Meeting MucR at K22: a seminar on one designed binder

Let's begin with K22, a lysine on a loop of the target, holding its positive charge out beside a strand that carries F21. Around it lie more basic residues, R26, H27, H31 and R60, and further along the surface turns greasy, with A59, L63, A64 and I67. The target is the ROS/MUCR transcriptional regulator protein from Mesorhizobium, in a family of bacterial proteins that bind DNA and control genes. Here is the target chain: MNPKRSVQNDHIICLEDGKKFKSLKRHLTTHHGLTPDAYRAKWKLSFDYPMVAPAYAAARSTLAKKIGLGRKAEAPKPVKSGRRKAA

Our binder is a small helical protein of 90 residues, and it meets this surface mainly with its second and fourth helices. The starting design reads: SYEARRMIKKLKKMSDDERGKALLEFIMDLLKRGFSRLDIIKILIEIAKAFPDDEDLVYMLLDFAEILAGRDYELVRDENGNLIVVRKNQ

Structure prediction before any mutation:
Amino acid sequence: MNPKRSVQNDHIICLEDGKKFKSLKRHLTTHHGLTPDAYRAKWKLSFDYPMVAPAYAAARSTLAKKIGLGRKAEAPKPVKSGRRKAA
Amino acid sequence: SYEARRMIKKLKKMSDDERGKALLEFIMDLLKRGFSRLDIIKILIEIAKAFPDDEDLVYMLLDFAEILAGRDYELVRDENGNLIVVRKNQ
């Protein structure tokens, strides 16, 4: 399969088995024993070949920004939530 | 959990293309309602267990959970293969 055609806006096709995923990393590790770098090397893909479909990457970025902003505003500290198992 | 069961029902009704946005909105709503990142990670894991044969959905759920975990938590598999969340570095 042409590697450029494996990346679509809403999915990436795994070149090992033809299955569609929004994110490849876990699939490659779990079912093929490949790191992203090893996968890119095996298929002669660019170093920046995406592991996440573009549209899904946008959703992940939104959450990461939300969490990163909250974490920066909140000084690093141990989790000391008042929520405990006993109640 | 109640939140997980509600989202499971919604995910079963929606098309594959809608699930990423829906999960983002679900997580954002839980954060607004005061759920901790740890609580939401556990909810996402519970949802993933409800779709054992939907590899793409499971991995999407785990990706969001990993983002929530940041540097404070880690998703690992125990000796039985069960996905759990643990606190990183004390």
């Amino acid at each position: 399969m042409n590697p450029k055609r494996s990346v679509q806006n809403d999915h990436i096709i795994c070149l090992e088995d033809g299955k569609k995923f929004k994110s490849l990393k876990r699939h490659l590790t779990t079912h093929h024993g490949l790191t992203p770098d090893a996968y890119r090397a095996k298929w002669k893909l660019s170093f920046d070949y995406p592991m996440v479909a573009p549209a899904y990457a946008a959703a992940r970025s939104t959450l990461a920004k939300k969490i990163g902003l909250g974490r920066k505003a909140e000084a690093p500290k141990p989790v000391k939530s008042g929520r405990r198992k006993a109640a | 959990s109640y939140e997980a069961r509600r989202m499971i029902k919604k995910l079963k009704k929606m098309s594959d293309d809608e699930r990423g946005k829906a999960l983002l909105e679900f997580i954002m709503d839980l954060l607004k309602r005061g759920f901790s990142r740890l609580d939401i990670i556990k909810i996402l894991i519970e949802i993933a267990k409800a779709f054992p044969d939907d590899e793409d959905l499971v991995y999407m759920l785990l990706d969001f959970a990993e983002i929530l975990a940041g540097r404070d938590y880690e998703l690992v598999r125990d000796e039985n293969g069960n996905l759990i969340v643990v606190r990183k570095n004390q």

Everything that follows, shapes and effects alike, comes from structures predicted by computer and judged at the interface, not from measurements. Whether any of these proteins really binds is unknown. In each round we make one or two substitutions in the current lead, and a variant becomes the new lead only if it is predicted to do better. Try guessing each outcome before I give it.

Round 1. We take L31K and D63N together. On helix 2, the binder's L31 rests against the target's I67. On helix 4, D63 hydrogen-bonds to S23 and forms salt bridges with R26 and R60. If we introduce this pair, what we should see is much looser predicted binding, so the starting design stays in the lead. The model settles on no reliable placement, so the new contacts can't be read. A likely reason is charge: K31 brings one to a greasy spot, while N63 gives up one that faced two arginines. We can't divide the blame.

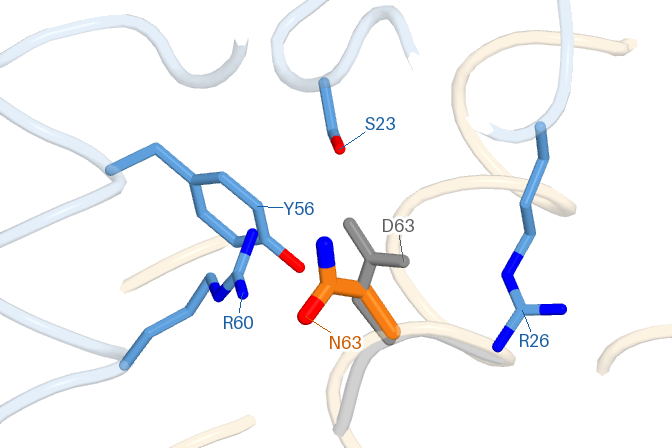
Close-up of D63N laid onto the earlier design's pose, with the old side chain in gray, the new one in orange and the target's S23, R26, Y56 and R60 in blue. Throughout, dashed lines are the polar contacts of just the one model drawn; the discussion ignores those that don't recur across predictions.

Round 2. Now S36A and R37K, where helix 3 begins. S36 has no steady contact with the target, and R37 only grazes its I67. Our model estimates that the pair leaves binding about unchanged, and the lead stays as it is. Neither A36 nor K37 makes a steady contact. Presumably little changes because little was touching there.

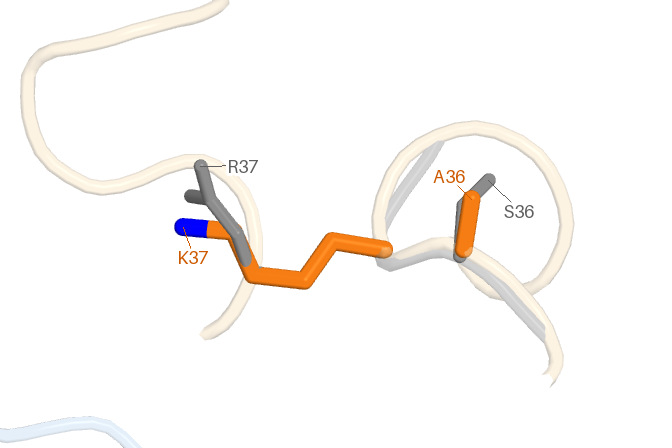
Close-up of R37K and S36A, with the old binder laid onto the new pose and no target residue close enough to be drawn.

Round 3. The substitution is D16S, on helix 2. D16 holds the target's K22 twice, through a backbone hydrogen bond and a salt bridge. For the binder in complex with the target, the D16S variant is predicted to be a strongly affinity-enhancing change, and it becomes the current lead. S16 keeps the backbone bond and adds a side-chain hydrogen bond to K22 in place of the salt bridge. Elsewhere, E55 now touches H27, and D63 trades its bond to S23 for one to Y56. A small polar residue evidently suits this spot in the model, though the contacts alone don't explain so large a gain.

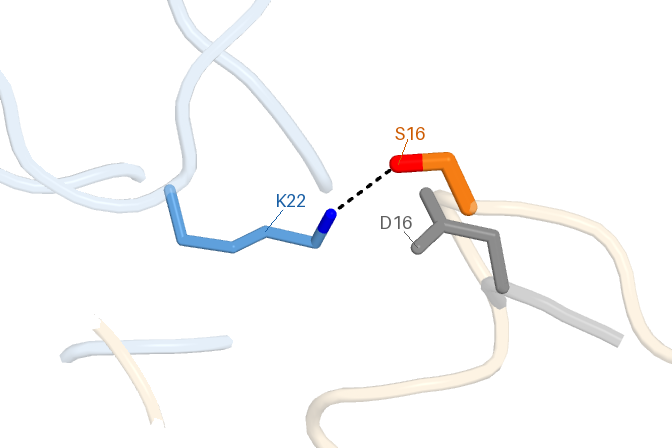
Close-up of D16S beside the target's K22.

Round 4. We try I67E on helix 4. The binder's I67 lies against the target's R60, L63 and A64. If we introduce I67E, what the model shows is far looser binding, and the D16S design remains the lead. E67 still touches L63 and A64 but loses R60, which D63 now contacts instead. The probable trouble is a negative charge set against greasy neighbours.

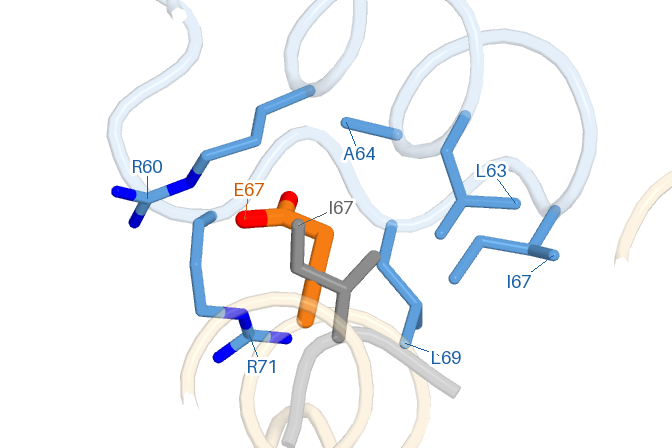
Close-up of I67E with the target's R60, L63, A64, I67, L69 and R71.

Round 5. Two substitutions this time, L31E and I67Q. In the lead, L31 brushes lightly against the target's L63, K66 and I67, while the binder's I67 sits on R60, L63 and A64. Our model estimated that the pair greatly diminished binding, so the lead is unchanged. No dependable pose emerges, and there are no new contacts to compare. Both swaps put polar side chains where greasy ones sat, which may be the reason, but their shares can't be separated.

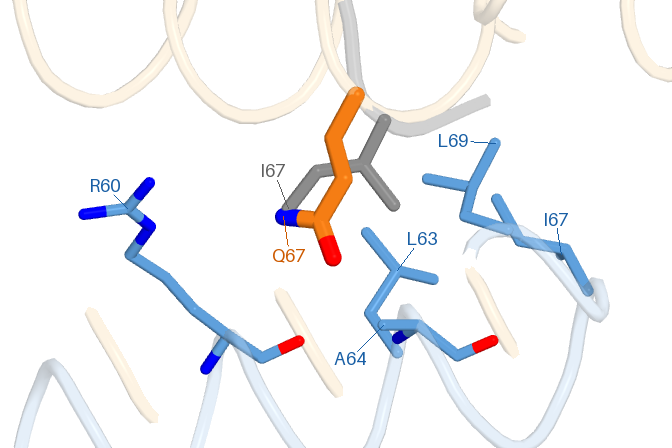
Close-up of I67Q with the target's R60, L63, A64, I67 and L69.

Round 6. Here we combine D39Y with I67L. D39, on helix 3, has no steady contact with the target, and I67 has the three we have just met. For the binder in complex with the target, this double variant is predicted to be a severely affinity-reducing change, and the lead holds. Y39 still touches nothing steadily. L67 keeps R60 and L63 but loses A64, while D63 gains a hydrogen bond to S23. Leucine is as greasy as isoleucine, so shape may matter at 67, though D39Y could share the blame.

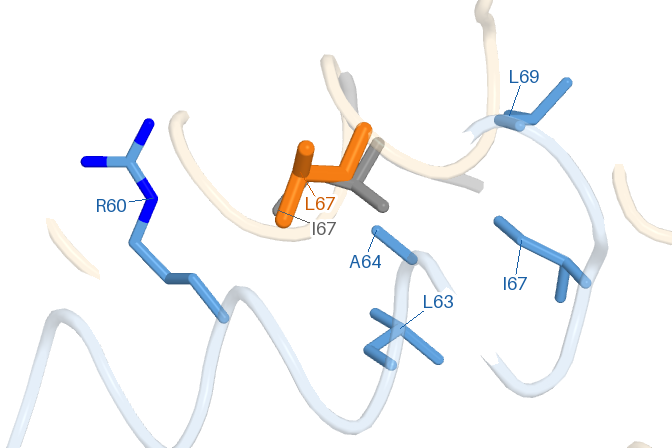
Close-up of I67L with the target's R60, L63, A64, I67 and L69.

Round 7. Next come F64H and I67G, both on helix 4. F64 fills in against the target's Y56, A59, R60 and L63, and I67 sits beside it on R60, L63 and A64. If we introduce both, what we can expect from the model is far looser binding, and the lead stays put. Again the complex has no trustworthy pose. The natural inference is lost greasy surface: histidine is more polar than phenylalanine, and glycine has no side chain to offer.

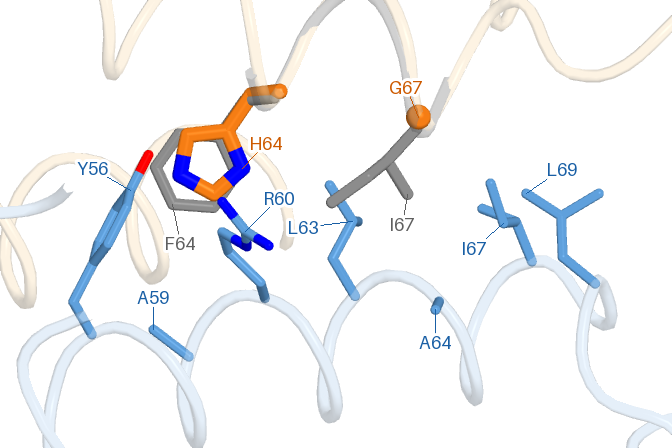
Close-up of F64H and I67G laid onto the earlier design's pose, with the target's Y56, A59, R60, L63, A64, I67 and L69.

Round 8. We pair M28K with E55I. On helix 2, M28 lies along the target's K66. On helix 4, E55 touches F21, H27 and H31 and hydrogen-bonds to both histidines. Our model estimated that the pair sharply diminished binding, and the lead is kept. K28 still meets K66, now with like charges together. I55 only skims F21 and H31, and its hydrogen bonds are gone. Y59 picks up a bond to H31, but F64 loses R60. Either swap could be costly, and we can't say which counts more.

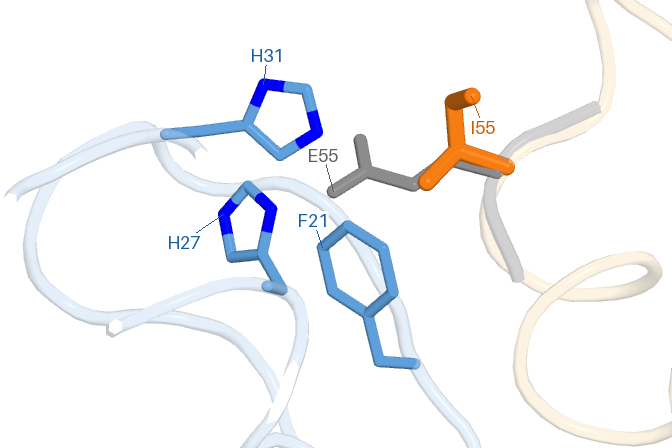
Close-up of E55I with the target's F21, H27 and H31.

Round 9. A single substitution, L31F. L31 is the helix 2 leucine lightly touching the target's L63, K66 and I67. For the binder in complex with the target, the L31F variant is predicted to be an affinity-reducing change, so the lead remains. Yet F31 lies more fully on K66 and I67, and M28 gains T62 and L63. The contacts don't explain the loss. Perhaps the bulkier ring is simply harder to accommodate.

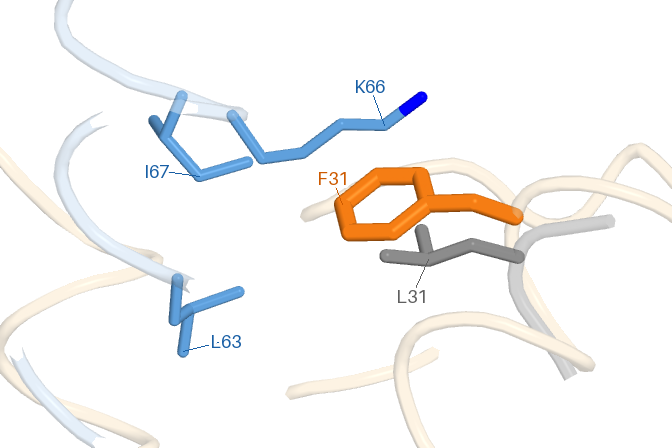
Close-up of L31F with the target's L63, K66 and I67.

Round 10. We make G20A and K49N. G20, on helix 2, comes just within reach of the target's A59, and K49, on helix 3, has no steady contact. If we introduce the two, what we will see, by the model's reckoning, is tighter binding, and both substitutions carry forward into a new lead. A20 now rests on Y56, while N49 still touches nothing steadily. M60 loses its backbone hydrogen bond to Y56. The added methyl group gives Y56 something to lean on, a plausible reason, though K49N was never tested apart.

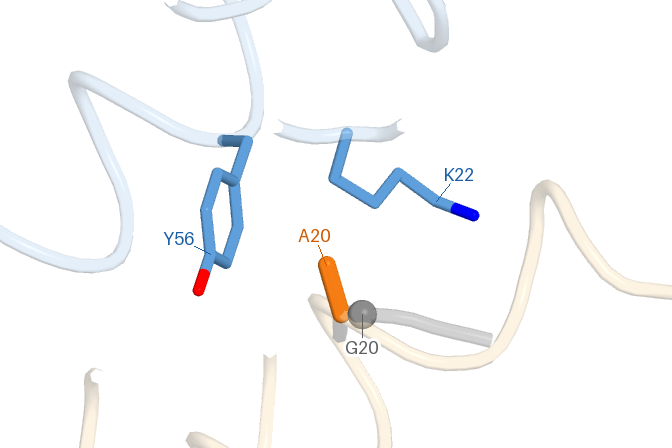
Close-up of G20A with the target's K22 and Y56.

Round 11. On to S16G with D56E. S16 holds the target's K22 by backbone and side chain. D56, on helix 4, touches F21, forms a salt bridge with K22 and hydrogen-bonds to K22's backbone. Our model estimated that the pair diminished binding by a wide margin, and the lead stays. G16 keeps only the backbone bond. E56 still reaches K22 but loses F21 and the salt bridge, and E55 lets go of F21 and H27. Glutamate's extra length may upset a close fit, but glycine's missing side chain may matter too.

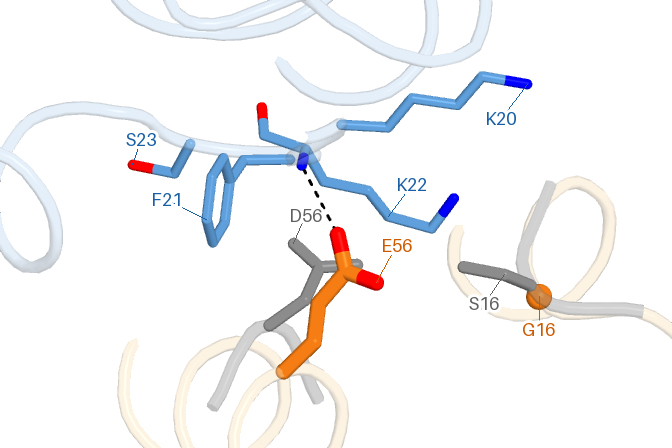
Close-up of D56E and S16G with the target's K20, F21, K22 and S23.

Round 12. The pair is A20P and E66Q. A20 rests on the target's Y56, and E66, on helix 4, forms a salt bridge with R26. For the binder in complex with the target, this variant is an affinity-reducing change by prediction, and the lead is retained. The whole pose shifts. P20 touches K22 and Y56, Q66 has no steady contact, D17 pairs with K22, and E55 loses F21 and H27. Proline fits poorly within a helix, and glutamine lacks the charge for R26, so either may contribute.

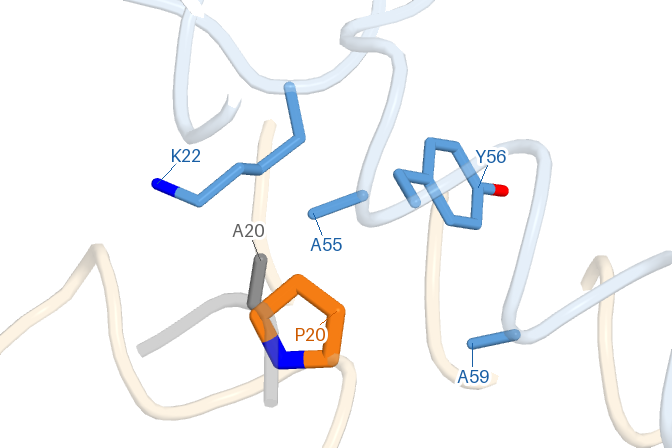
Close-up of A20P with the target's K22, A55, Y56 and A59.

Round 13. Just D39E, on helix 3, where D39 has no steady contact with the target. If we introduce it, what we expect to see in the model is steady binding, about the same as before, and the lead isn't replaced. E39 makes no steady contact either. The charge is kept and nothing on the target is near, which probably accounts for the result.

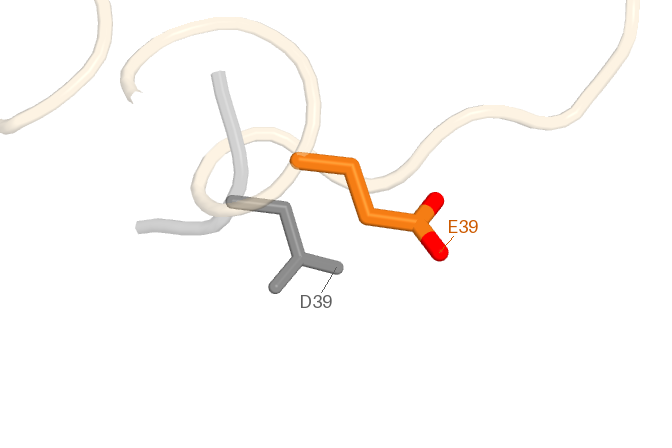
Close-up of D39E, with no target residue close enough to be drawn.

Round 14. Another single substitution, Y59F. Y59, on helix 4, lies against the target's R26 and H27. Our model estimated that Y59F diminished binding, and the lead keeps its tyrosine. F59 still covers R26 but no longer touches H27. The two side chains differ only by a hydroxyl group, so its polarity probably helps in this basic, polar corner.

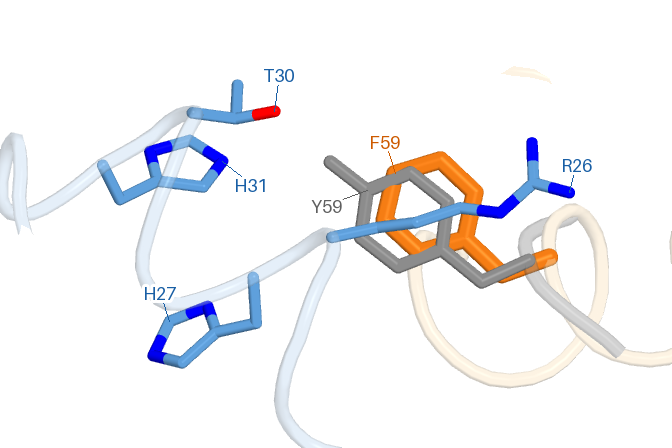
Close-up of Y59F with the target's R26, H27, T30 and H31.

Round 15. We join D17E to L62H. D17, on helix 2, sits against the target's D10 despite their like charges, and hydrogen-bonds to H11. L62, on helix 4, lies on R26. For the binder in complex with the target, the double variant is predicted to be a strongly affinity-reducing change, so the lead stands. E17 remains beside D10 but loses H11, and H62 has no steady contact. E55 also gives up F21 and H27. The lost contacts fit the result, but they don't tell us which swap is responsible.

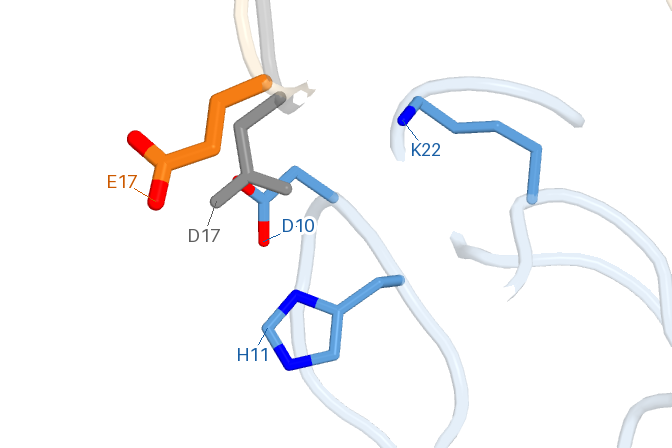
Close-up of D17E with the target's D10, H11 and K22.

Round 16. This round takes S16K and E66D. S16 bonds to the target's K22 through backbone and side chain, and E66 pairs with R26. If we introduce both, what we will see, according to the model, is far looser binding, and the lead is unchanged. K16 keeps only the backbone bond, D66 still pairs with R26, and D17 loses D10 and H11. A lysine facing a lysine means like charges close together, the likeliest problem, although E66D may add to it.

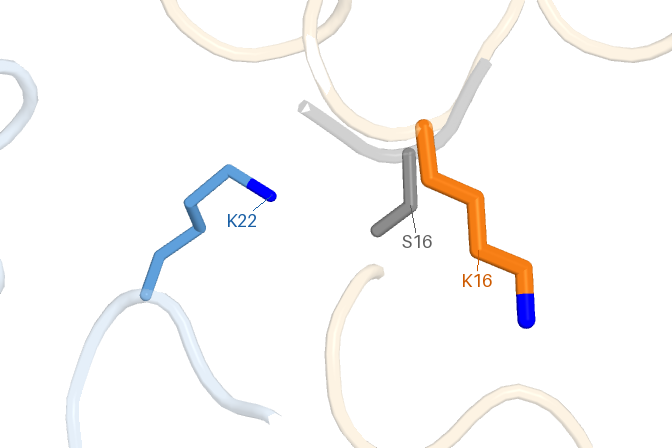
Close-up of S16K beside the target's K22.

Round 17. We try L24Y, on helix 2. L24 nestles against the target's A59, T62 and L63. Our model estimated that L24Y diminished binding, and leucine stays in the lead. Y24 keeps T62 and L63 but loses A59, and L68 on helix 4 comes away from L63. Tyrosine is larger and more polar than leucine, which may spoil a snug, greasy fit.

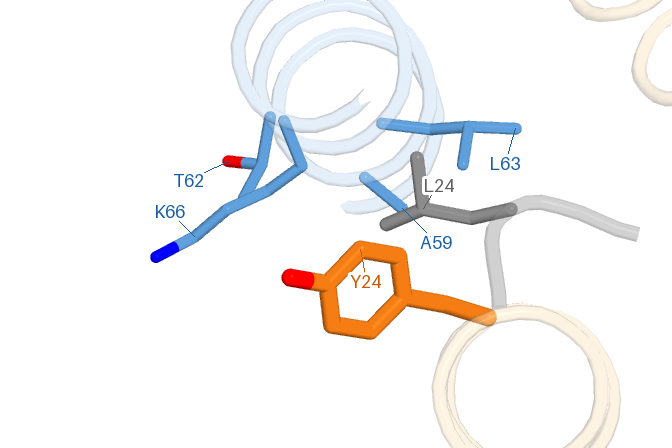
Close-up of L24Y with the target's A59, T62, L63 and K66.

Round 18. We return to helix 2 for L31R. L31 now rests on the target's I67. For the binder in complex with the target, the L31R variant is an affinity-reducing change in the prediction, and the lead keeps its leucine. R31 only just reaches I67. A positive charge gains little from a greasy partner, and the target's K66 is close by.

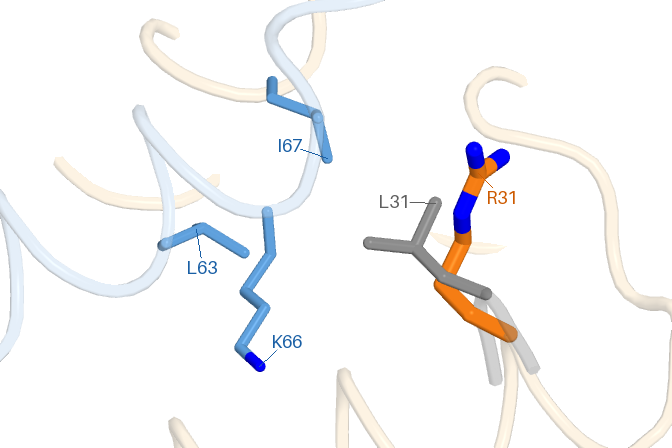
Close-up of L31R with the target's L63, K66 and I67.

Round 19. We combine M60Q and L62I, both on helix 4. M60 lies across the target's K22 and Y56, and L62 rests on R26. If we introduce the pair, what we should see is tighter predicted binding, and both are carried into the lead. Q60 covers the same two residues, while I62 has only a light touch on R26, and S16 loses its side-chain bond to K22. A polar glutamine may suit the lysine and the tyrosine's hydroxyl, but the contacts don't fully explain the gain, and the two swaps weren't separated.

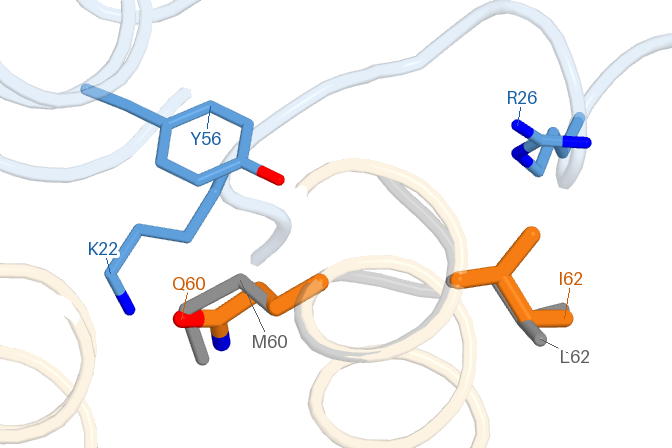
Close-up of M60Q and L62I with the target's K22, R26 and Y56.

That was the last round, and its variant is the best design overall. It carries D16S, G20A, K49N, M60Q and L62I, and its predicted binding is far better than the start's. Its sequence: SYEARRMIKKLKKMSSDERAKALLEFIMDLLKRGFSRLDIIKILIEIANAFPDDEDLVYQLIDFAEILAGRDYELVRDENGNLIVVRKNQ

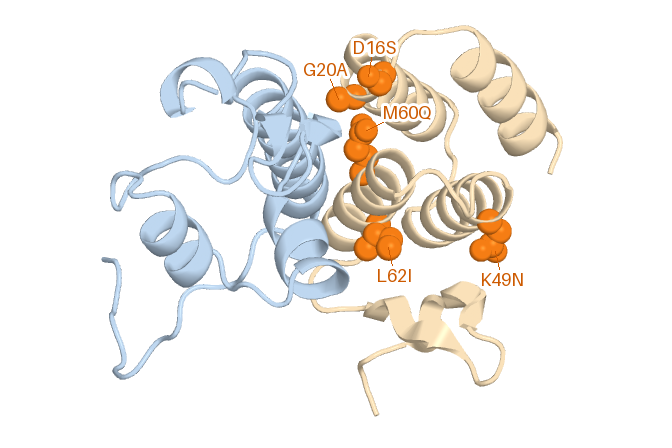
The whole final complex, target in pale blue and binder in pale orange, with the side chains that differ from the start shown as orange spheres.

So what does this target want from a binder? The predictions favor two kinds of surface, side by side. Against the target's A59, L63, A64 and I67, they favor greasy side chains of the right shape: leucine at 24 and 31, phenylalanine at 64, isoleucine at 67. Leucine 31 outdid lysine, glutamate, phenylalanine and arginine, the last two in single tests. Isoleucine 67 outdid glutamate on its own, and glutamine, leucine and glycine in company. Avoid charge at both positions, and don't assume that a bigger greasy residue will help.

Around K22, R26, H27, H31 and R60, the favored partners are acidic or polar: E55, D56, D63 and E66, with Y59 keeping its hydroxyl. The four acids were changed only alongside other residues, so the case for each is suggestive. More acid isn't always better, since serine at 16 was predicted to beat aspartate. Keep lysine away from 16, with the caution that it was tried only in a pair.

At 20, alanine looks better than glycine, and proline is best avoided, though both were tested in pairs. Glutamine at 60 and isoleucine at 62 are favored together. Positions 36, 37 and 39 tolerated gentle changes, so the predictions favor spending effort on helices 2 and 4.